# Side-chain replacements in a minibinder against a Pseudomonadaceae acetyltransferase

Target acetyltransferase: MPQEHLRLLPDACRPLLNKFYRAHRSHMRAPPGARCWVAGHNEIVAALCLSRVESGYWLTGLLVAPEQRKKGLAASLVTRAVNESTGPVWLFCAPELIGFYRKLGFSESIRLPETLAARLQRYNRHKTLAALCHDAENQVQGLRCDYGEMGSLAGKVSSRASSS

Starting 64-residue minibinder: MDLGNGLRMELHVNKEGDIVIIIFDHKRKLVYLWWFDPDGNVIFAKFTPREFYGLDDDYYRSRQ

The two are predicted to dock like this:
Amino acid sequence: MPQEHLRLLPDACRPLLNKFYRAHRSHMRAPPGARCWVAGHNEIVAALCLSRVESGYWLTGLLVAPEQRKKGLAASLVTRAVNESTGPVWLFCAPELIGFYRKLGFSESIRLPETLAARLQRYNRHKTLAALCHDAENQVQGLRCDYGEMGSLAGKVSSRASSS
Amino acid sequence: MDLGNGLRMELHVNKEGDIVIIIFDHKRKLVYLWWFDPDGNVIFAKFTPREFYGLDDDYYRSRQ
Repeated sequence: MPQEHLRLLPDACRPLLNKFYRAHRSHMRAPPGARCWVAGHNEIVAALCLSRVESGYWLTGLLVAPEQRKKGLAASLVTRAVNESTGPVWLFCAPELIGFYRKLGFSESIRLPETLAARLQRYNRHKTLAALCHDAENQVQGLRCDYGEMGSLAGKVSSRASSS
Repeated sequence: MDLGNGLRMELHVNKEGDIVIIIFDHKRKLVYLWWFDPDGNVIFAKFTPREFYGLDDDYYRSRQ
């Protein structure tokens, strides 16, 4: 495993991350106040952002530079982010990525914070996005149905972090 | 902190102990950035917008 420099981005370095996003996807940005994890040394080659949402975090902005793909960086970043987070971590993804996140301990989310449920509903007017959650205490589904009945639709993604 | 010549410096330390030194001009355009880990290793060093204008020392003024 070559030198993976997974680090929490200092707030003062946020311009570096936004430049990385612009270079690869012009509409992505580090949300204000987000905890952003980055990979690389003397250049950012992969990143994701965690925004505080009620009892946990919303994971957005996962991006790996094309020349760095197939090296497990996305999995490493997501794993580091969930291991360093207190509480559940939610994300939205296209259906074809569900398997990837399941290998990292995510499962289909039974309950979403109200703000995320509203966003998912809005995105899924035109997309098909799944909502997934990582929370060790919520690995069990079975006898107890604590369904929020959020209209959990696997929907298309407009994969944008909210920003203001 | 004023460095003269229209440059300002900020030093930031986060709770993880990382140190970030930023130098920018009076329009708050980034000129230099260093990011050090708590042990003093350089994580990132970047010399930017000056690069876009061809700014090495005297070259900037000749690029009008």

The site lies near the target's N-terminus and includes a strand bearing R7, a loop from L9 to C13, a helix carrying L16 and K19, and a loop around N42. The binder faces it mainly with β-strands.

All structures and changes in binding described here come from computation, and none has been checked by experiment. Each trial modifies the parent, meaning the best design so far.

## Trial 1: W35F

W35F is disfavored by the calculation. In the parent, this strand 4 tryptophan lies against target R7, L9, P10, C13 and V38. The variant cannot be placed reliably, perhaps because the smaller ring covers too little of that patch.

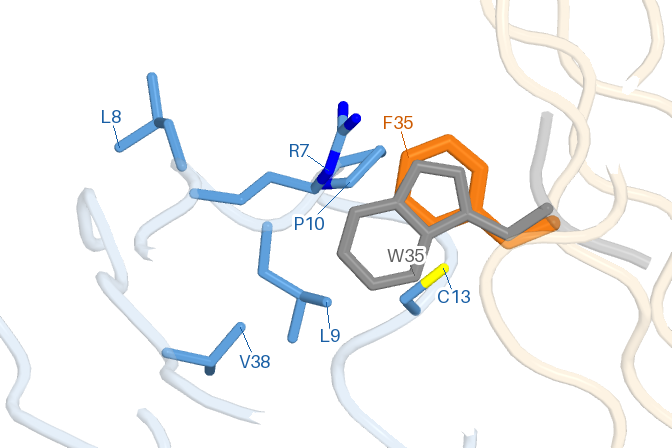
W35F beside target R7 to P10, C13 and V38, with the old side chain gray, the new one orange and target residues blue. In every panel, a dashed line is a polar contact in that particular model; only those that persist from model to model count as bonds in the text.

## Trial 2: A45Q

A45Q, on strand 5, leaves predicted affinity about the same, and the parent stays. Either residue hydrogen-bonds to target N42 through its backbone, which requires no particular side chain.

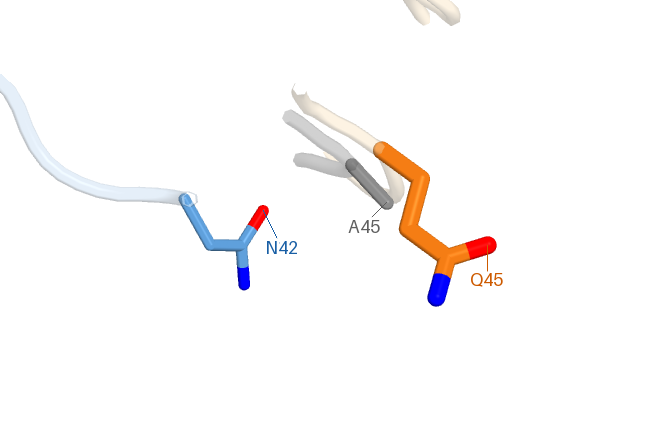
A45Q beside target N42.

## Trial 3: N14D and L33D

Together, N14D and L33D are predicted to impair binding severely. In the parent, N14 on strand 2 grazes target P10, while L33 on strand 4 rests against target C13 and L16. The variant has no dependable placement. A carboxylate on that nonpolar patch would plausibly be costly, but neither replacement is tested alone.

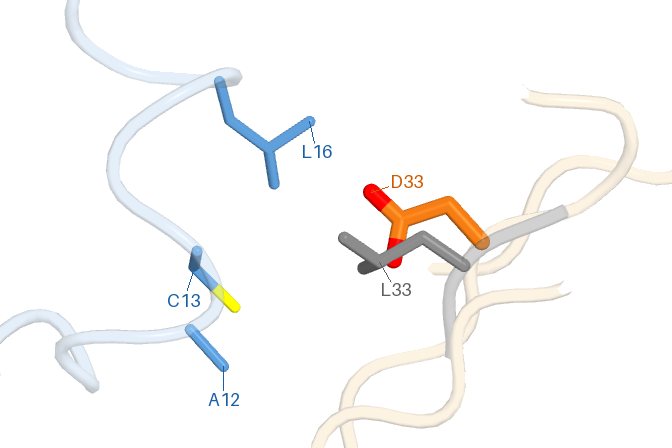
L33D laid onto the parent's pose, with target A12, C13 and L16.

## Trial 4: V20L

Predicted affinity decreases sharply with V20L. The strand 3 valine fits against target P10, A12 and C13, and with leucine the binding mode becomes uncertain. The longer side chain may crowd this loop, and it also suits a strand less well than β-branched valine.

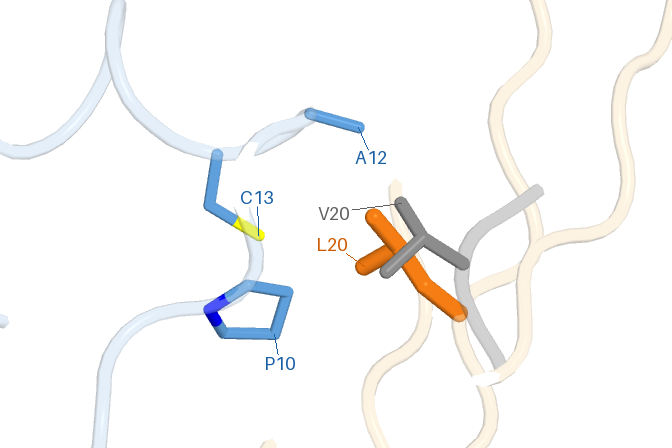
V20L with target P10, A12 and C13.

## Trial 5: D18L and F44H

The pair D18L and F44H comes out far ahead in the prediction and becomes the parent. On strand 3, L18 only brushes target P10, which D18 contacted more fully. On strand 5, F44 lay against target L16, N42 and E43, whereas H44 just reaches L16.

The binder also shifts. Its N41 gains a hydrogen bond to target H5 and contact with target H41, its I43 trades target R7 for L16, and its V20 and I22 leave target A12. This repositioning may explain the gain, which cannot be assigned to either replacement.

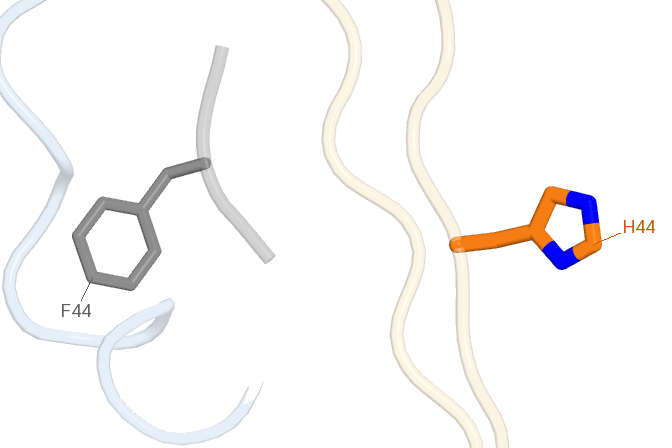
F44H, with the old binder laid onto the new pose and no target residue near enough to draw.

## Trial 6: R61S

R61S is predicted to be very damaging. This helix 2 arginine has no persistent partner on the target, so the contacts do not explain why the variant lacks a reliable pose.

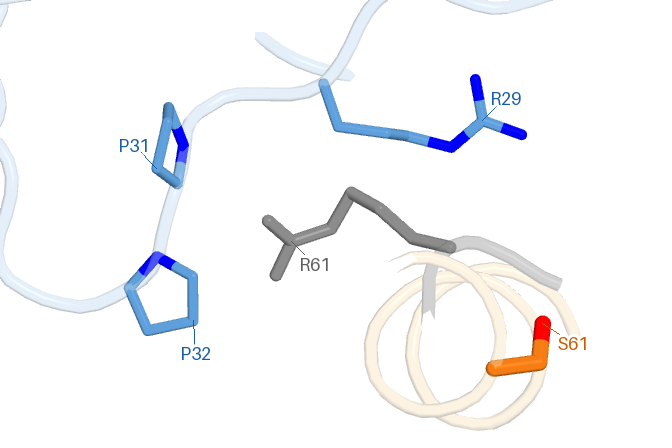
R61S laid onto the parent's pose, with target R29, P31 and P32.

## Trial 7: F47Q

The calculation strongly disfavors F47Q. The strand 5 phenylalanine covers P15, L16 and K19 on the target helix, and the variant cannot be positioned with confidence. A polar amide is probably a poor substitute for the ring on these hydrocarbon surfaces.

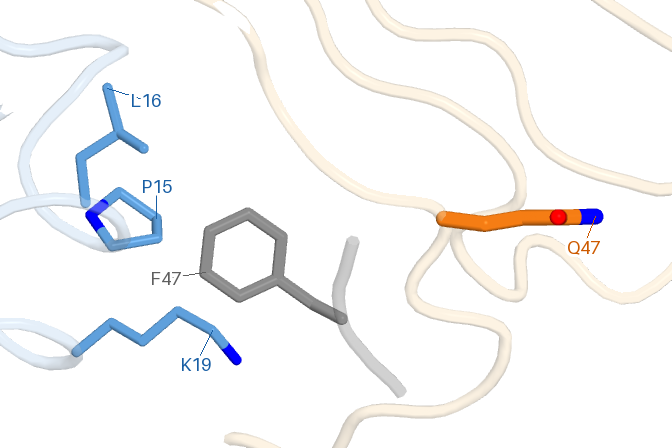
F47Q laid onto the parent's pose, with target P15, L16 and K19.

## Trial 8: N41A and I43W

N41A with I43W is predicted to be tolerated, without displacing the parent. On strand 5, A41 loses the hydrogen bond to target H5, while W43 leaves target L16 and spreads over V38 to G40 and N42 to I44. Binder D39 gains a salt bridge to target R7. These gains and losses may cancel.

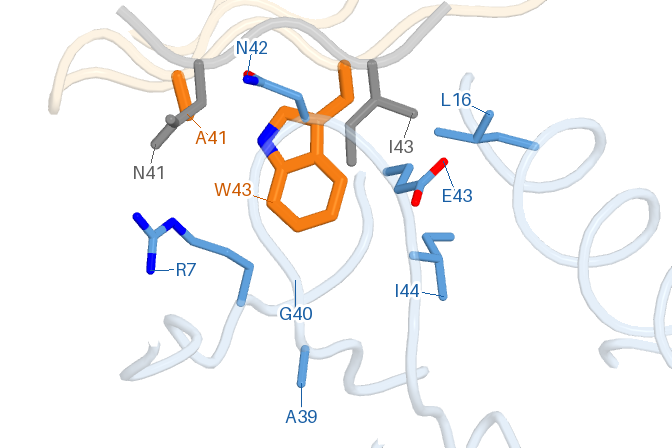
I43W and N41A with target R7, L16, A39, G40 and N42 to I44.

## Trial 9: D37W

D37W is predicted to improve binding and is carried forward. The strand 4 aspartate made a hydrogen bond to target H5 and a salt bridge to target R7; tryptophan lies against both instead. Binder N41 now hydrogen-bonds to the backbone of target G40 and N42, and binder I43 reaches target I44. The broad ring and these added contacts seem to outweigh the lost polar pairs.

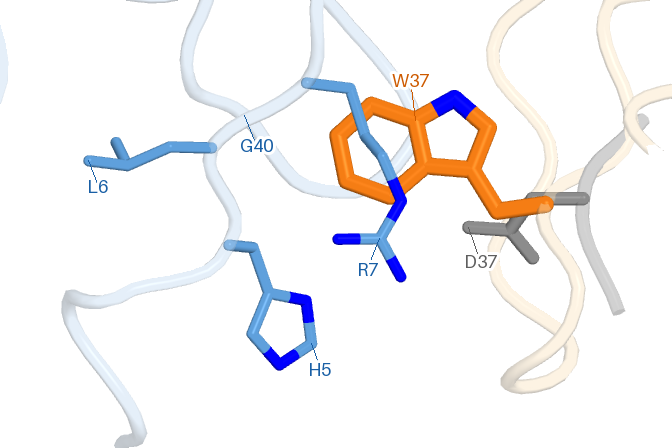
D37W with target H5, L6, R7 and G40.

## Trial 10: L33F and E51W

Combining L33F and E51W puts the design far behind in the prediction. In the parent, L33 contacts target C13 and L16, and E51 on helix 1 forms a salt bridge with target K19. No trustworthy pose emerges for the variant; crowding by F33, loss of the charge pair, or both could be responsible.

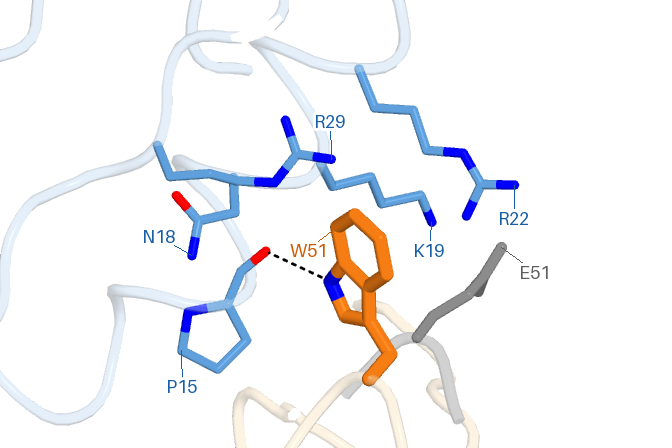
E51W with target P15, N18, K19, R22 and R29.

## Trial 11: W35Y

With W35Y, predicted affinity decreases greatly. Tyrosine retains target L9, P10, C13 and L16 but loses R7, L8 and V38. Binder W37 also leaves target H5, and binder N41 loses its bonds to the target backbone. As phenylalanine also fell behind here, the full indole appears to matter.

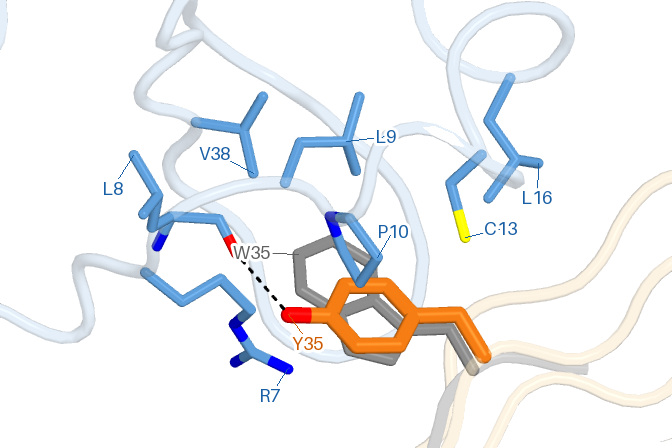
W35Y with target R7 to P10, C13, L16 and V38.

## Trial 12: H12F

H12F comes out level in the prediction and is not kept. Either ring on strand 2 touches target A12, whose methyl group probably offers little more to a less polar partner.

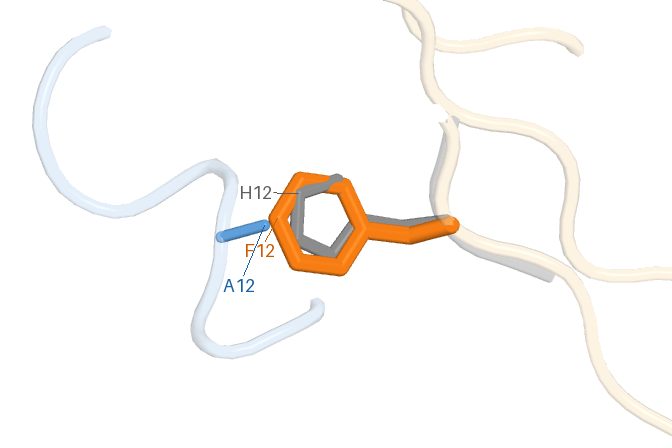
H12F beside target A12.

## Trial 13: L18D

Predicted affinity increases with L18D, and this return to the starting residue gives the new parent. Aspartate keeps leucine's contact with target P10 and adds a salt bridge to target R7, plausibly replacing the one given up in trial 9. Binder E16 gains a backbone hydrogen bond to that arginine, while binder W37 and Y60 reach target L6 and P32, respectively.

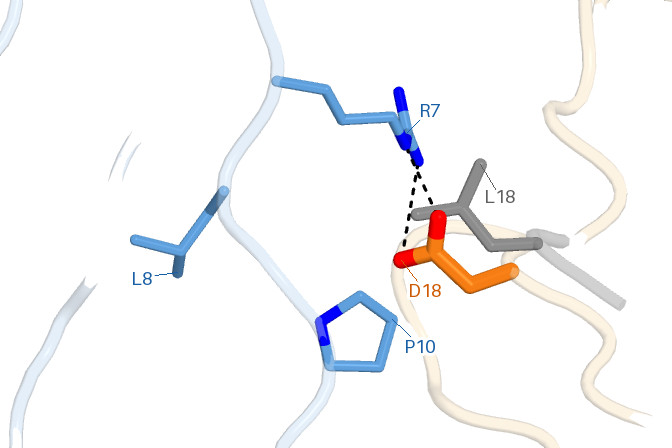
L18D with target R7, L8 and P10.

## Trial 14: Y59D

The calculation is indifferent to Y59D, so the parent stands. On helix 2, position 59 loses its contact with target R29, and neighboring Y60 leaves target P32, suggesting that both contacts are dispensable.

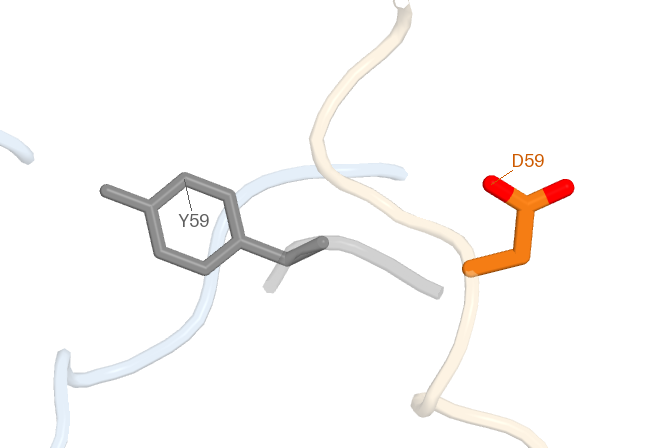
Y59D, with the old binder laid onto the new pose and no target residue near enough to draw.

## Trial 15: E16Y

E16Y makes little difference to predicted binding and is set aside. This loop position hydrogen-bonds to target R7 through its backbone, and tyrosine preserves the bond.

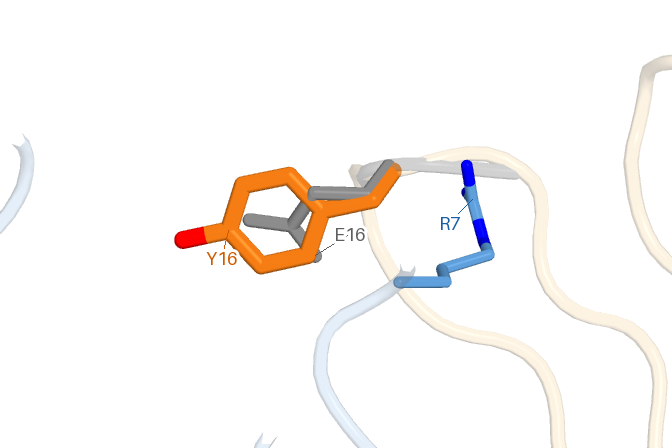
E16Y beside target R7.

## Trial 16: W37D and Y59D

W37D together with Y59D is heavily disfavored by the calculation. Where binder W37 covered target H5, L6 and R7, aspartate only skims R7. The pose changes, position 59 moves from target R29 to N18, and binder E16 and D18 lose their bonds to target R7. Since Y59D alone is tolerated, removing the tryptophan is the likely cause.

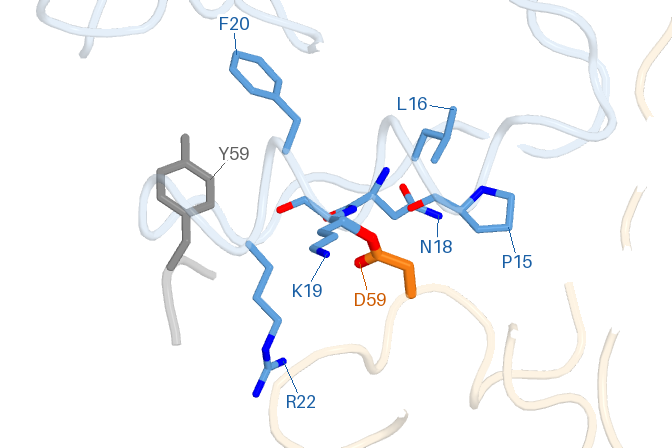
Y59D, with the old binder laid onto the new pose, near target P15, L16, N18 to F20 and R22.

## Trial 17: A45R

A45R is predicted to be neutral and is not adopted. Alanine touched target K19; arginine instead meets target L16 and forms a salt bridge with target E43. The cost of desolvating these charges, or the loss of target I44 by binder I43, may offset the new pair.

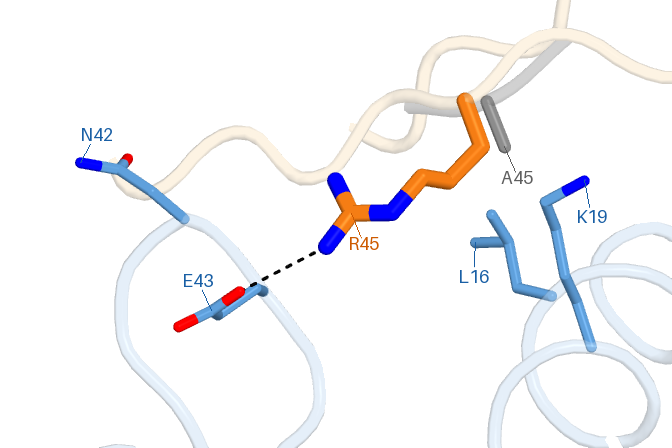
A45R with target L16, K19, N42 and E43.

## Trial 18: N41M

Predicted affinity holds steady with N41M, and the parent is retained. Methionine gives up the hydrogen bonds to the backbone of target G40 and N42 and lies along target H5, G40 and H41. This packing may compensate both for those bonds and for binder L33 and W35 leaving target L16.

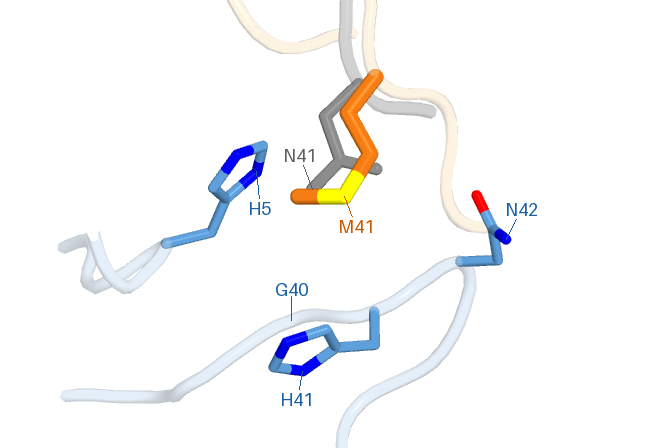
N41M with target H5, G40, H41 and N42.

## Trial 19: L33I

L33I is predicted to be tolerated but no better, leaving the parent unchanged. Isoleucine keeps target L16 and exchanges C13 for P15, while binder I43 loses target L16. A similarly sized aliphatic residue apparently serves about as well here.

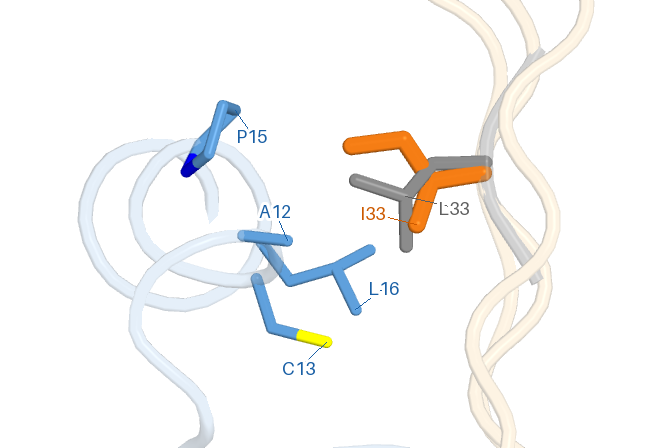
L33I with target A12, C13, P15 and L16.

## The final design and what the predictions favor

The best design overall comes from trial 13: MDLGNGLRMELHVNKEGDIVIIIFDHKRKLVYLWWFWPDGNVIHAKFTPREFYGLDDDYYRSRQ

It differs from the start by D37W and F44H and comes out far ahead of it in the prediction, with a confidently modelled interface.

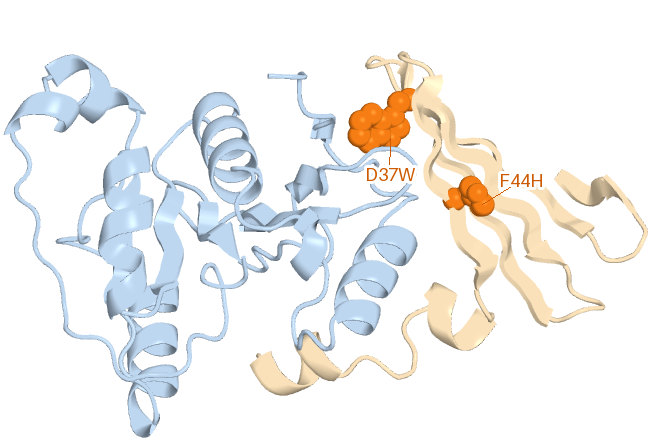
The final complex, with the target pale blue, the binder pale orange and side chains that differ from the start as orange spheres.

The predictions favor a hydrophobic sheet face with closely matched side-chain sizes. Binder W35 spans the patch from target R7 to L16 and V38, and binder W37 covers target H5 to R7. Around them, the binder does best with compact valine at 20, leucine or isoleucine at 33, and phenylalanine at 47 against the target helix.

At the edges, acidic residues meet the target's basic ones. Binder D18 is favored beside target R7 when W37 is present. Binder E51 pairs with target K19, and binder D57 with target R22 and R29, although neither is tested alone. Binder H44 is likewise retained without a separate test.

Binder positions 12, 16, 41, 45 and 59 accept the replacements tried singly, with no predicted gain. The calculation argues against smaller rings at 35, leucine at 20, aspartate at 37, glutamine at 47 and, for unclear reasons, serine at 61. Charge or aromatic bulk at 33 is also suspect, though that evidence comes only from paired replacements.